# Refining a nanobody against a Streptomyces ATP-binding protein

The target is an ATP-binding protein from Streptomyces, or possibly one domain of it. Its binding site spans a helical surface, neighbouring strands and a few loop residues.

Target sequence: MAHGPRAPREARRIARGVLEEAWRVGGETVDAMLLVVSELVTNAVEHARPHLSLRLHREHADRRIWISLTDGGPAAREGAWTASCAADEHGRGMAVIAALSAAHGTSTHPDGRATHWACLRTPA

Starting nanobody: QVQLQESGGGLVQAGGSLRLSCAASGTSYRILSAGWYRQAPGKERELVASINSGGSTKYADSVKGRFTISRDNAKNTVYLQMNSLKPEDTAVYYCAVTLTSILDPNTYELYWGQGTQVTVSS

Structure prediction before any mutation:
């Protein structure tokens, strides 16, 4: 178990403030984005190495919001990491992200870090 | 790449003082808001102090009057001054920061520190 802060709760609280107060995003859309934030952060806390960072980026003209989480890569060797990250739980989280987002994906970095991202649209 | 550097922890006798620091480097963005959290063995993590973008602060009841959170924008650093330390303040202390810039309201970045140990002996 990661010994970091309560990252999912804090990430949702801060993301809600950005989405609702800074960016004035509507309630149902905010709930979808917060669910994506929760799935991304929970997976990283449970299965990835520190450090964690969450980026929220708005493309105002195109009404898109990008949510990305960067972590230190898998916490253990593939077998051990796969065992601690149950396929059903990982698959359900990705299915939720896929259902809520216009696009999503994962990029790996040369230093072993990984970035997991989703793009969601905001209504007019 | 953004790096958070936490420092200032250690062993101190009851009644003493420590100052924790959390500095963000590797970015042109500035700390907009920040918080310090702590977790003692066998206990849940709790918010100790926070400072918002306007400079307003909030404290846990257990530390009011003894701890002070502050921000130095020029150094991109948040501090926690801990005075009159008690054994019950023993914990791992974590910073969390939100970074952005007034000129770029379209991007917010959230970072969490790895924690620093504070031990208060009687």
């Amino acid at each position: 178990m990661a010994h970091g802060p309560r990252a999912p709760r804090e990430a949702r609280r801060i993301a809600r403030g950005v989405l609702e107060e800074a960016w004035r995003v509507g309630g149902e859309t905010v709930d979808a984005m917060l669910l994506v934030v929760s799935e991304l952060v929970t997976n990283a806390v449970e299965h990835a190495r520190p450090h964690l960072s969450l980026r929220l980026h708005r493309e105002h003209a195109d009404r898109r919001i990008w949510i990305s989480l960067t972590d230190g890569g898998p916490a253990a060797r593939e077998g051990a990491w796969t065992a601690s990250c149950a396929a059903d739980e990982h698959g359900r989280g990705m299915a939720v992200i896929a259902a809520l987002s216009a696009a999503h994906g994962t990029s790996t970095h040369p230093d072993g870090r990984a970035t997991h991202w989703a793009c969601l649209r905001t209504p007019a | 790449q953004v790096q958070l550097q936490e420092s200032g922890g250690g062993l101190v006798q009851a009644g003493g003082s420590l100052r924790l620091s959390c500095a963000a480097s590797g970015t042109s963005y500035r700390i907009l808001s920040a918080g310090w959290y702590r977790q003692a063995p066998g206990k849940e993590r709790e918010l100790v102090a926070s400072i918002n973008s306007g400079g307003s602060t909030k404290y846990a009841d257990s530390v009011k009057g003894r701890f002070t959170i502050s921000r130095d924008n020029a150094k991109n650093t948040v501090y926690l001054q801990m005075n009159s330390l008690k054994p019950e303040d023993t914990a791992v202390y974590y910073c969390a920061v939100t970074l952005t810039s007034i000129l770029d309201p379209n991007t917010y970045e959230l970072y969490w520190g790895q924690g620093t140990q504070v031990t208060v002996s009687s």

All structures and binding outcomes here are computed, not measured. Residues are numbered sequentially along each chain, without an antibody numbering scheme.

Initially, the binder's CDR3 runs alongside a target strand, forming backbone hydrogen bonds with Leu54, Leu56 and Arg58. Each design modifies the best binder so far, called the template.

## Design 1: L32Y

The binder's Leu32, in CDR1, has no steady target contact. L32Y presumably makes the binder superior to the template in predicted binding. Tyr32 rests against target Ala22, suggesting that its ring reaches helix surface that leucine misses. Although framework contacts with target Pro5 and Leu54 disappear, this design becomes the template.

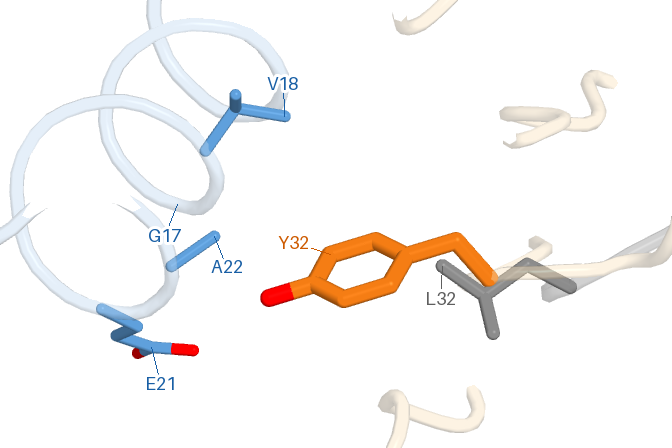
L32Y near target Val18 and Ala22, with the old side chain gray, the new one orange and target residues blue. Each close-up shows one of several predicted models, with close polar atoms joined by dashes; the description keeps to bonds found in a majority of the models.

## Design 2: N106W

In CDR3, Asn106 lies against target Arg58 and hydrogen-bonds to it through both side chain and backbone. Given N106W, the variant is expected to fall short of the template. Tryptophan keeps the backbone bond and touches target Arg58 and His60, but this apparently cannot replace the lost side-chain bond.

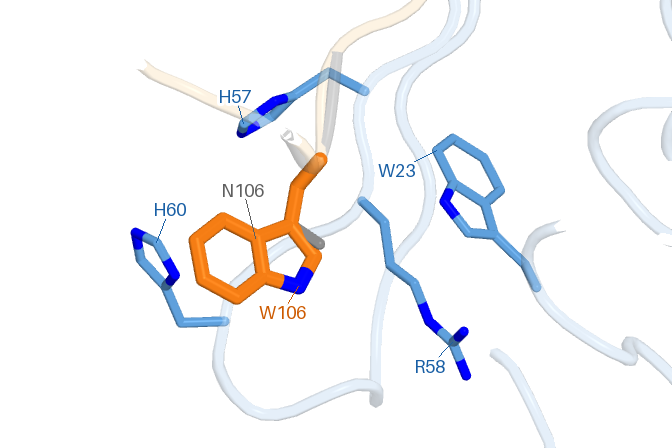
N106W with target His57, Arg58 and His60.

## Design 3: Y32G

Tyr32 covers target Ala22. The Y32G variant, modelled with the target, is seemingly a much weaker binder. No reliable bound arrangement emerges, so its contacts cannot be read. Removing the ring may both strip away packing and loosen CDR1.

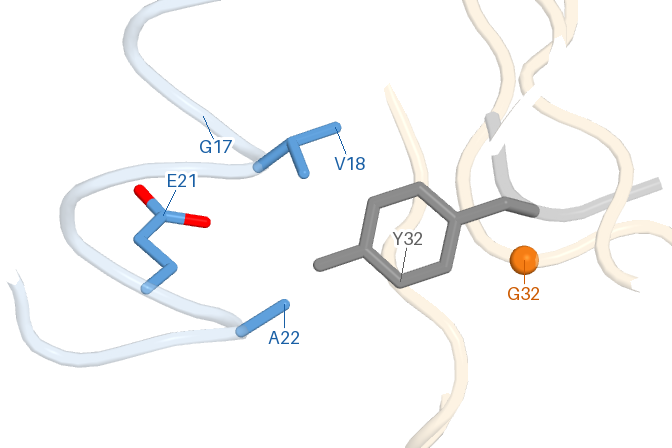
Y32G beside target Val18, Glu21 and Ala22.

## Design 4: T107I and Y108H

In CDR3, Thr107 touches target Arg55 and hydrogen-bonds to His57, while Tyr108 nestles against target Val18, Ala22 and Trp23. Carrying T107I and Y108H, the binder is predicted to underperform the template badly. Ile107 touches both of threonine's partners without the hydrogen bond, and the smaller His108 loses Ala22. A new bond from binder Tyr29 to target Arg55 does not appear to compensate. Either change could be responsible.

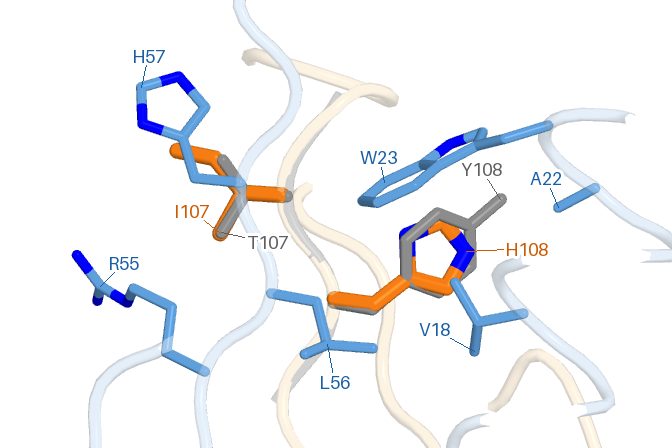
T107I and Y108H among target Val18, Ala22, Trp23, Arg55 and His57.

## Design 5: Y32M and Y111K

Tyr32 contacts target Ala22, and CDR3's Tyr111 leans on target Ser53. Introduced together, Y32M and Y111K produce a large loss in predicted binding. Met32 finds no lasting partner, and Lys111 only grazes Ser53. Flexible chains may be poor substitutes for these broad rings, though the two effects cannot be separated.

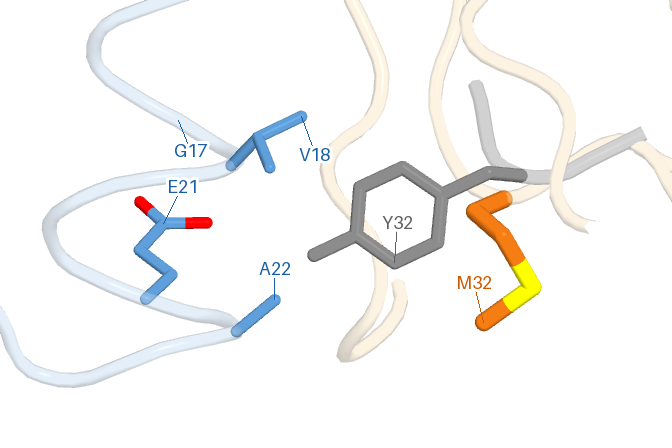
Y32M with target Val18 and Ala22.

## Design 6: T107V

Thr107 sits against target Arg55 and offers its hydroxyl to His57. In modelled binding, T107V leaves the binder about on par with the template. Valine, nearly the same shape, touches both residues without a hydrogen bond, so fit probably matters more here than the hydroxyl. The template keeps threonine.

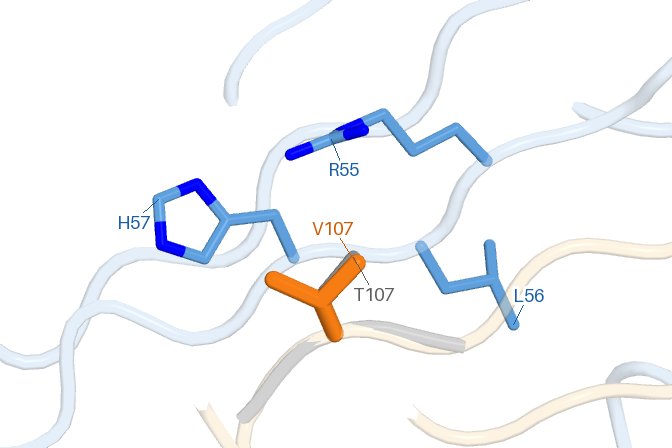
T107V beside target Arg55 and His57.

## Design 7: Y108K

Tyr108 meets target Val18, Ala22 and Trp23, and its backbone pairs with Leu56. With Y108K, the variant is expected to bind less well than the template. Lysine loses only Ala22, as histidine did, which suggests that this nonpolar patch favors a large ring. Binder Glu44 gains a salt bridge to target Arg9 and binder Arg45 meets target Glu10, apparently without making up the difference.

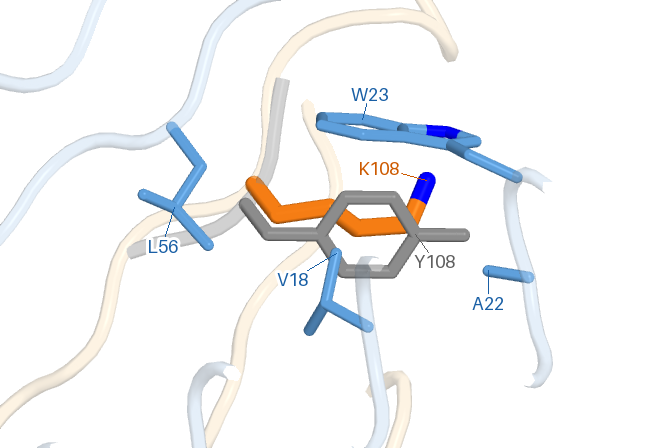
Y108K with target Val18, Ala22, Trp23 and Leu56.

## Design 8: N106G

Asn106 engages target Arg58 with both its side chain and backbone. The modelled N106G variant appears to be a weaker binder. Of those interactions, only the backbone bond survives. Since tryptophan also fares worse, asparagine's side-chain hydrogen bond is probably what counts.

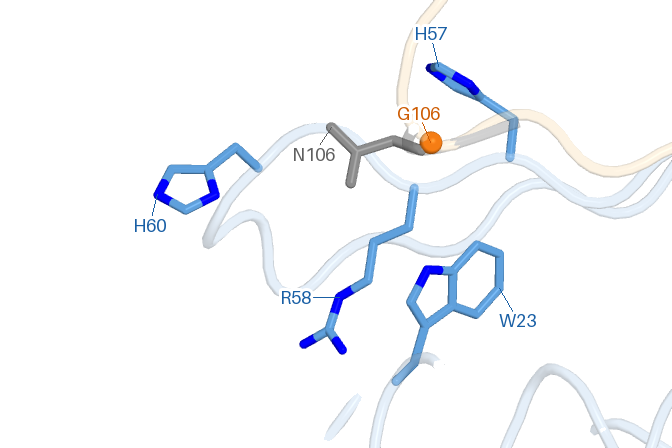
N106G near target His57 and Arg58.

## Design 9: Y32F and Y111R

The two tyrosines, at 32 and 111, touch target Ala22 and Ser53 respectively. With Y32F and Y111R, the binder underperforms the template in the predictions. Phe32 retains Ala22 and adds target Val18, whereas Arg111 scarcely reaches Ser53. Losing the ring at 111 is a plausible cause, but the missing hydroxyl at 32 may contribute.

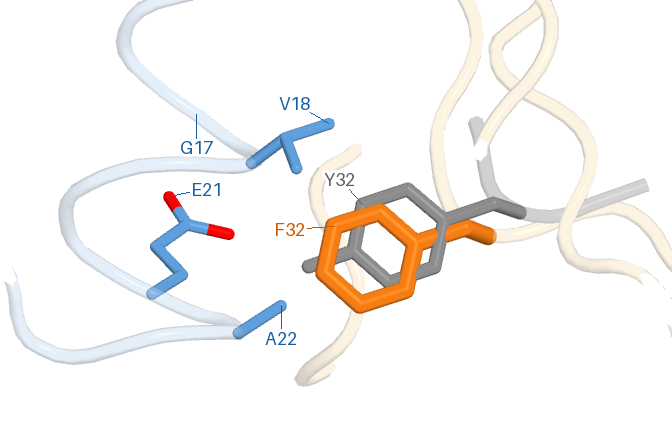
Y32F with target Val18 and Ala22.

## Design 10: T107R

Thr107 occupies a spot next to target Arg55 and His57. Introducing T107R produces a steep drop in computed binding. Arg107 still touches Arg55, but brings two positive charges together and loses the bond to His57. Because valine manages without that bond, repulsion and bulk are the likelier causes.

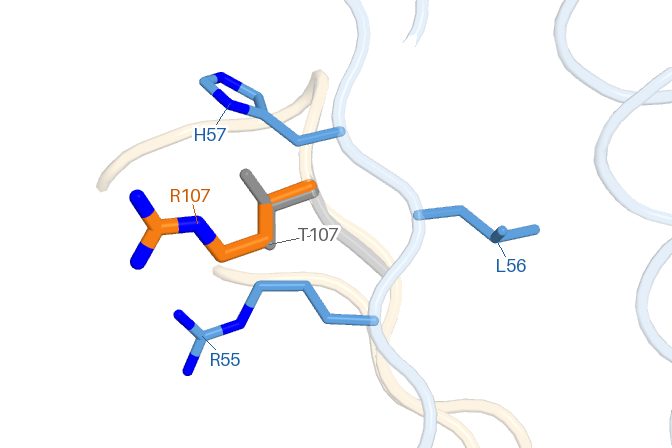
T107R beside target Arg55 and His57.

## Design 11: Y32F and D104Y

Tyr32 rests on target Ala22, while CDR3's Asp104 hydrogen-bonds to target His57. Y32F and D104Y presumably make the binder inferior to the template in predicted binding. Phe32 again touches Val18 and Ala22, but Tyr104 has no stable contact. Binder Ser53 gains a hydrogen bond to target Glu21, while Asn106 loses its side-chain bond to target Arg58. Disturbed CDR3 bonding could explain the result, although Y32F is never tested alone.

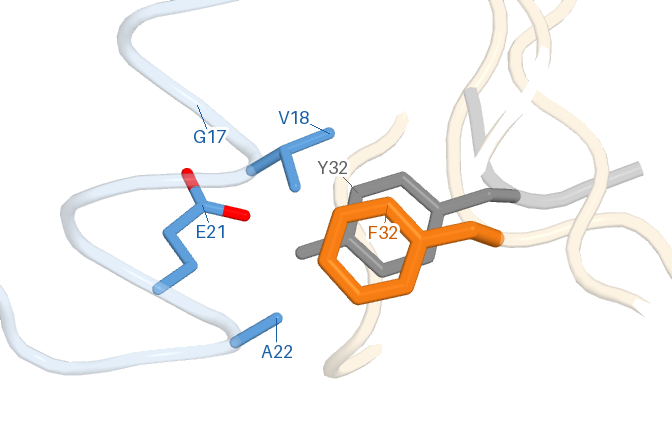
Y32F near target Val18, Glu21 and Ala22.

## Design 12: G54S and L110A

The binder's Gly54, in CDR2, makes no steady contact. Its Leu110, in CDR3, touches target Ile14 and Leu54 and pairs with the latter's backbone. Given G54S and L110A, the variant is expected to surpass the template by a wide margin.

Ser54 also stays clear of the target. Ala110 keeps Ile14 and the backbone bond, while binder Trp112 regains contact with target Leu54. A smaller residue may let the tryptophan settle in, or serine may steady CDR2, but neither change is isolated. Both enter the template.

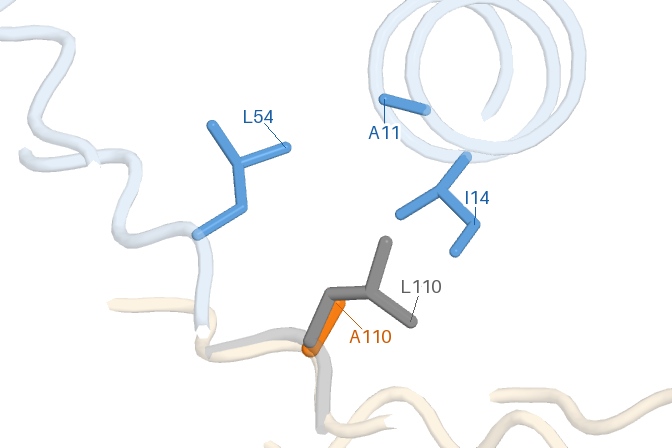
L110A among target Ala11, Ile14 and Leu54.

## Design 13: T98I

Thr98, early in CDR3, lies against target Ile14. In the model, the T98I variant looks a far weaker binder. Ile98 keeps that contact, but binder Leu47 leaves target Arg13, and target His57 loses its bond to the Asn106 backbone while gaining one to Asp104. Extra bulk may shift the binder, though the local contacts offer no clear explanation.

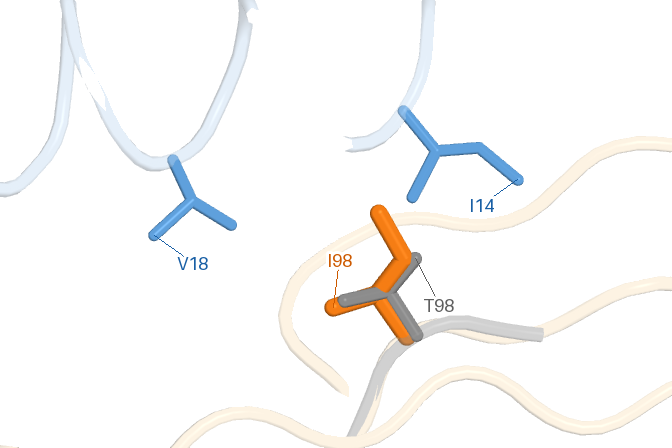
T98I with target Ile14 and Val18.

## Design 14: T98Q and A110G

Thr98 and Ala110 both touch target Ile14. Carrying T98Q and A110G, the binder is predicted to trail the template by a long way. Gln98 keeps Ile14 and reaches target Val18, as Tyr32 now does too. Gly110 retains its backbone bond but loses Ile14. Crowding at 98 or lost packing and rigidity at 110 could outweigh the added contacts.

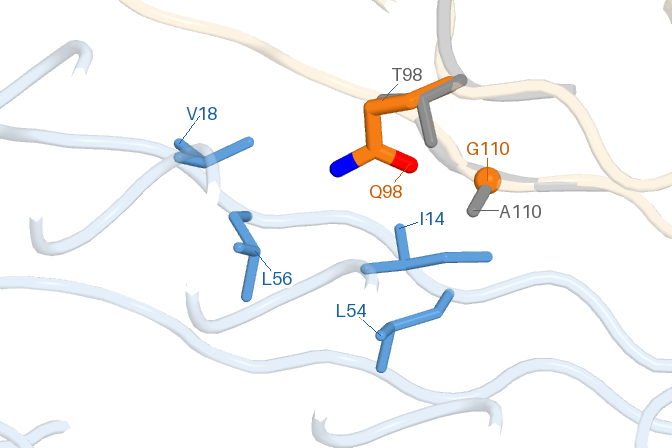
T98Q and A110G with target Ile14, Val18 and Leu54.

## Design 15: Y32R

Tyr32 still sits on target Ala22. Placed in the template, Y32R produces a large loss in modelled binding. Arginine makes no persistent contact, like leucine and methionine before it, suggesting that this surface is best reached by an aromatic ring.

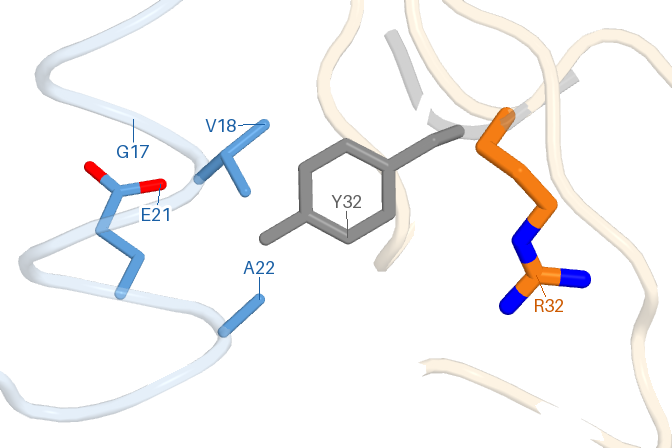
Y32R near target Val18, Glu21 and Ala22.

## What this target wants

The best is design 12, carrying L32Y, G54S and L110A. It is predicted to bind far better than the starting nanobody, with a confidently modelled interface.

Final sequence: QVQLQESGGGLVQAGGSLRLSCAASGTSYRIYSAGWYRQAPGKERELVASINSSGSTKYADSVKGRFTISRDNAKNTVYLQMNSLKPEDTAVYYCAVTLTSILDPNTYEAYWGQGTQVTVSS

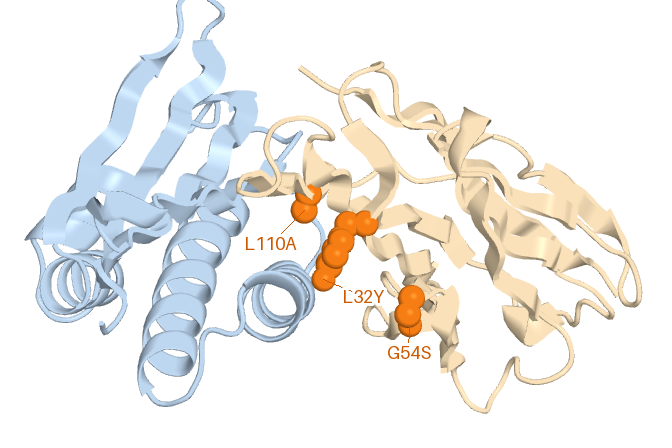
The final complex, with the target pale blue, the binder pale orange and the changed side chains as orange spheres.

The predictions favor a CDR3 whose backbone at 106, 108 and 110 pairs with target Arg58, Leu56 and Leu54. Along it, they favor asparagine at 106 for bonding to Arg58, and compact threonine or valine at 107. Tyrosines at 32 and 108 cover the target's nonpolar patch around Ala22.

Near target Ile14, small side chains fare best: threonine at 98 and alanine at 110, the latter tested only alongside serine at 54. Asp104 and Tyr111 seem worth keeping, though the evidence comes from paired changes. Binder Glu109, salt-bridged to target Arg55, and the framework contacts, including Trp112, support the modelled interface but are never varied.

The predictions argue against positive charge beside target Arg55, extra bulk at 98, and trading the contacting tyrosines for glycine or flexible chains.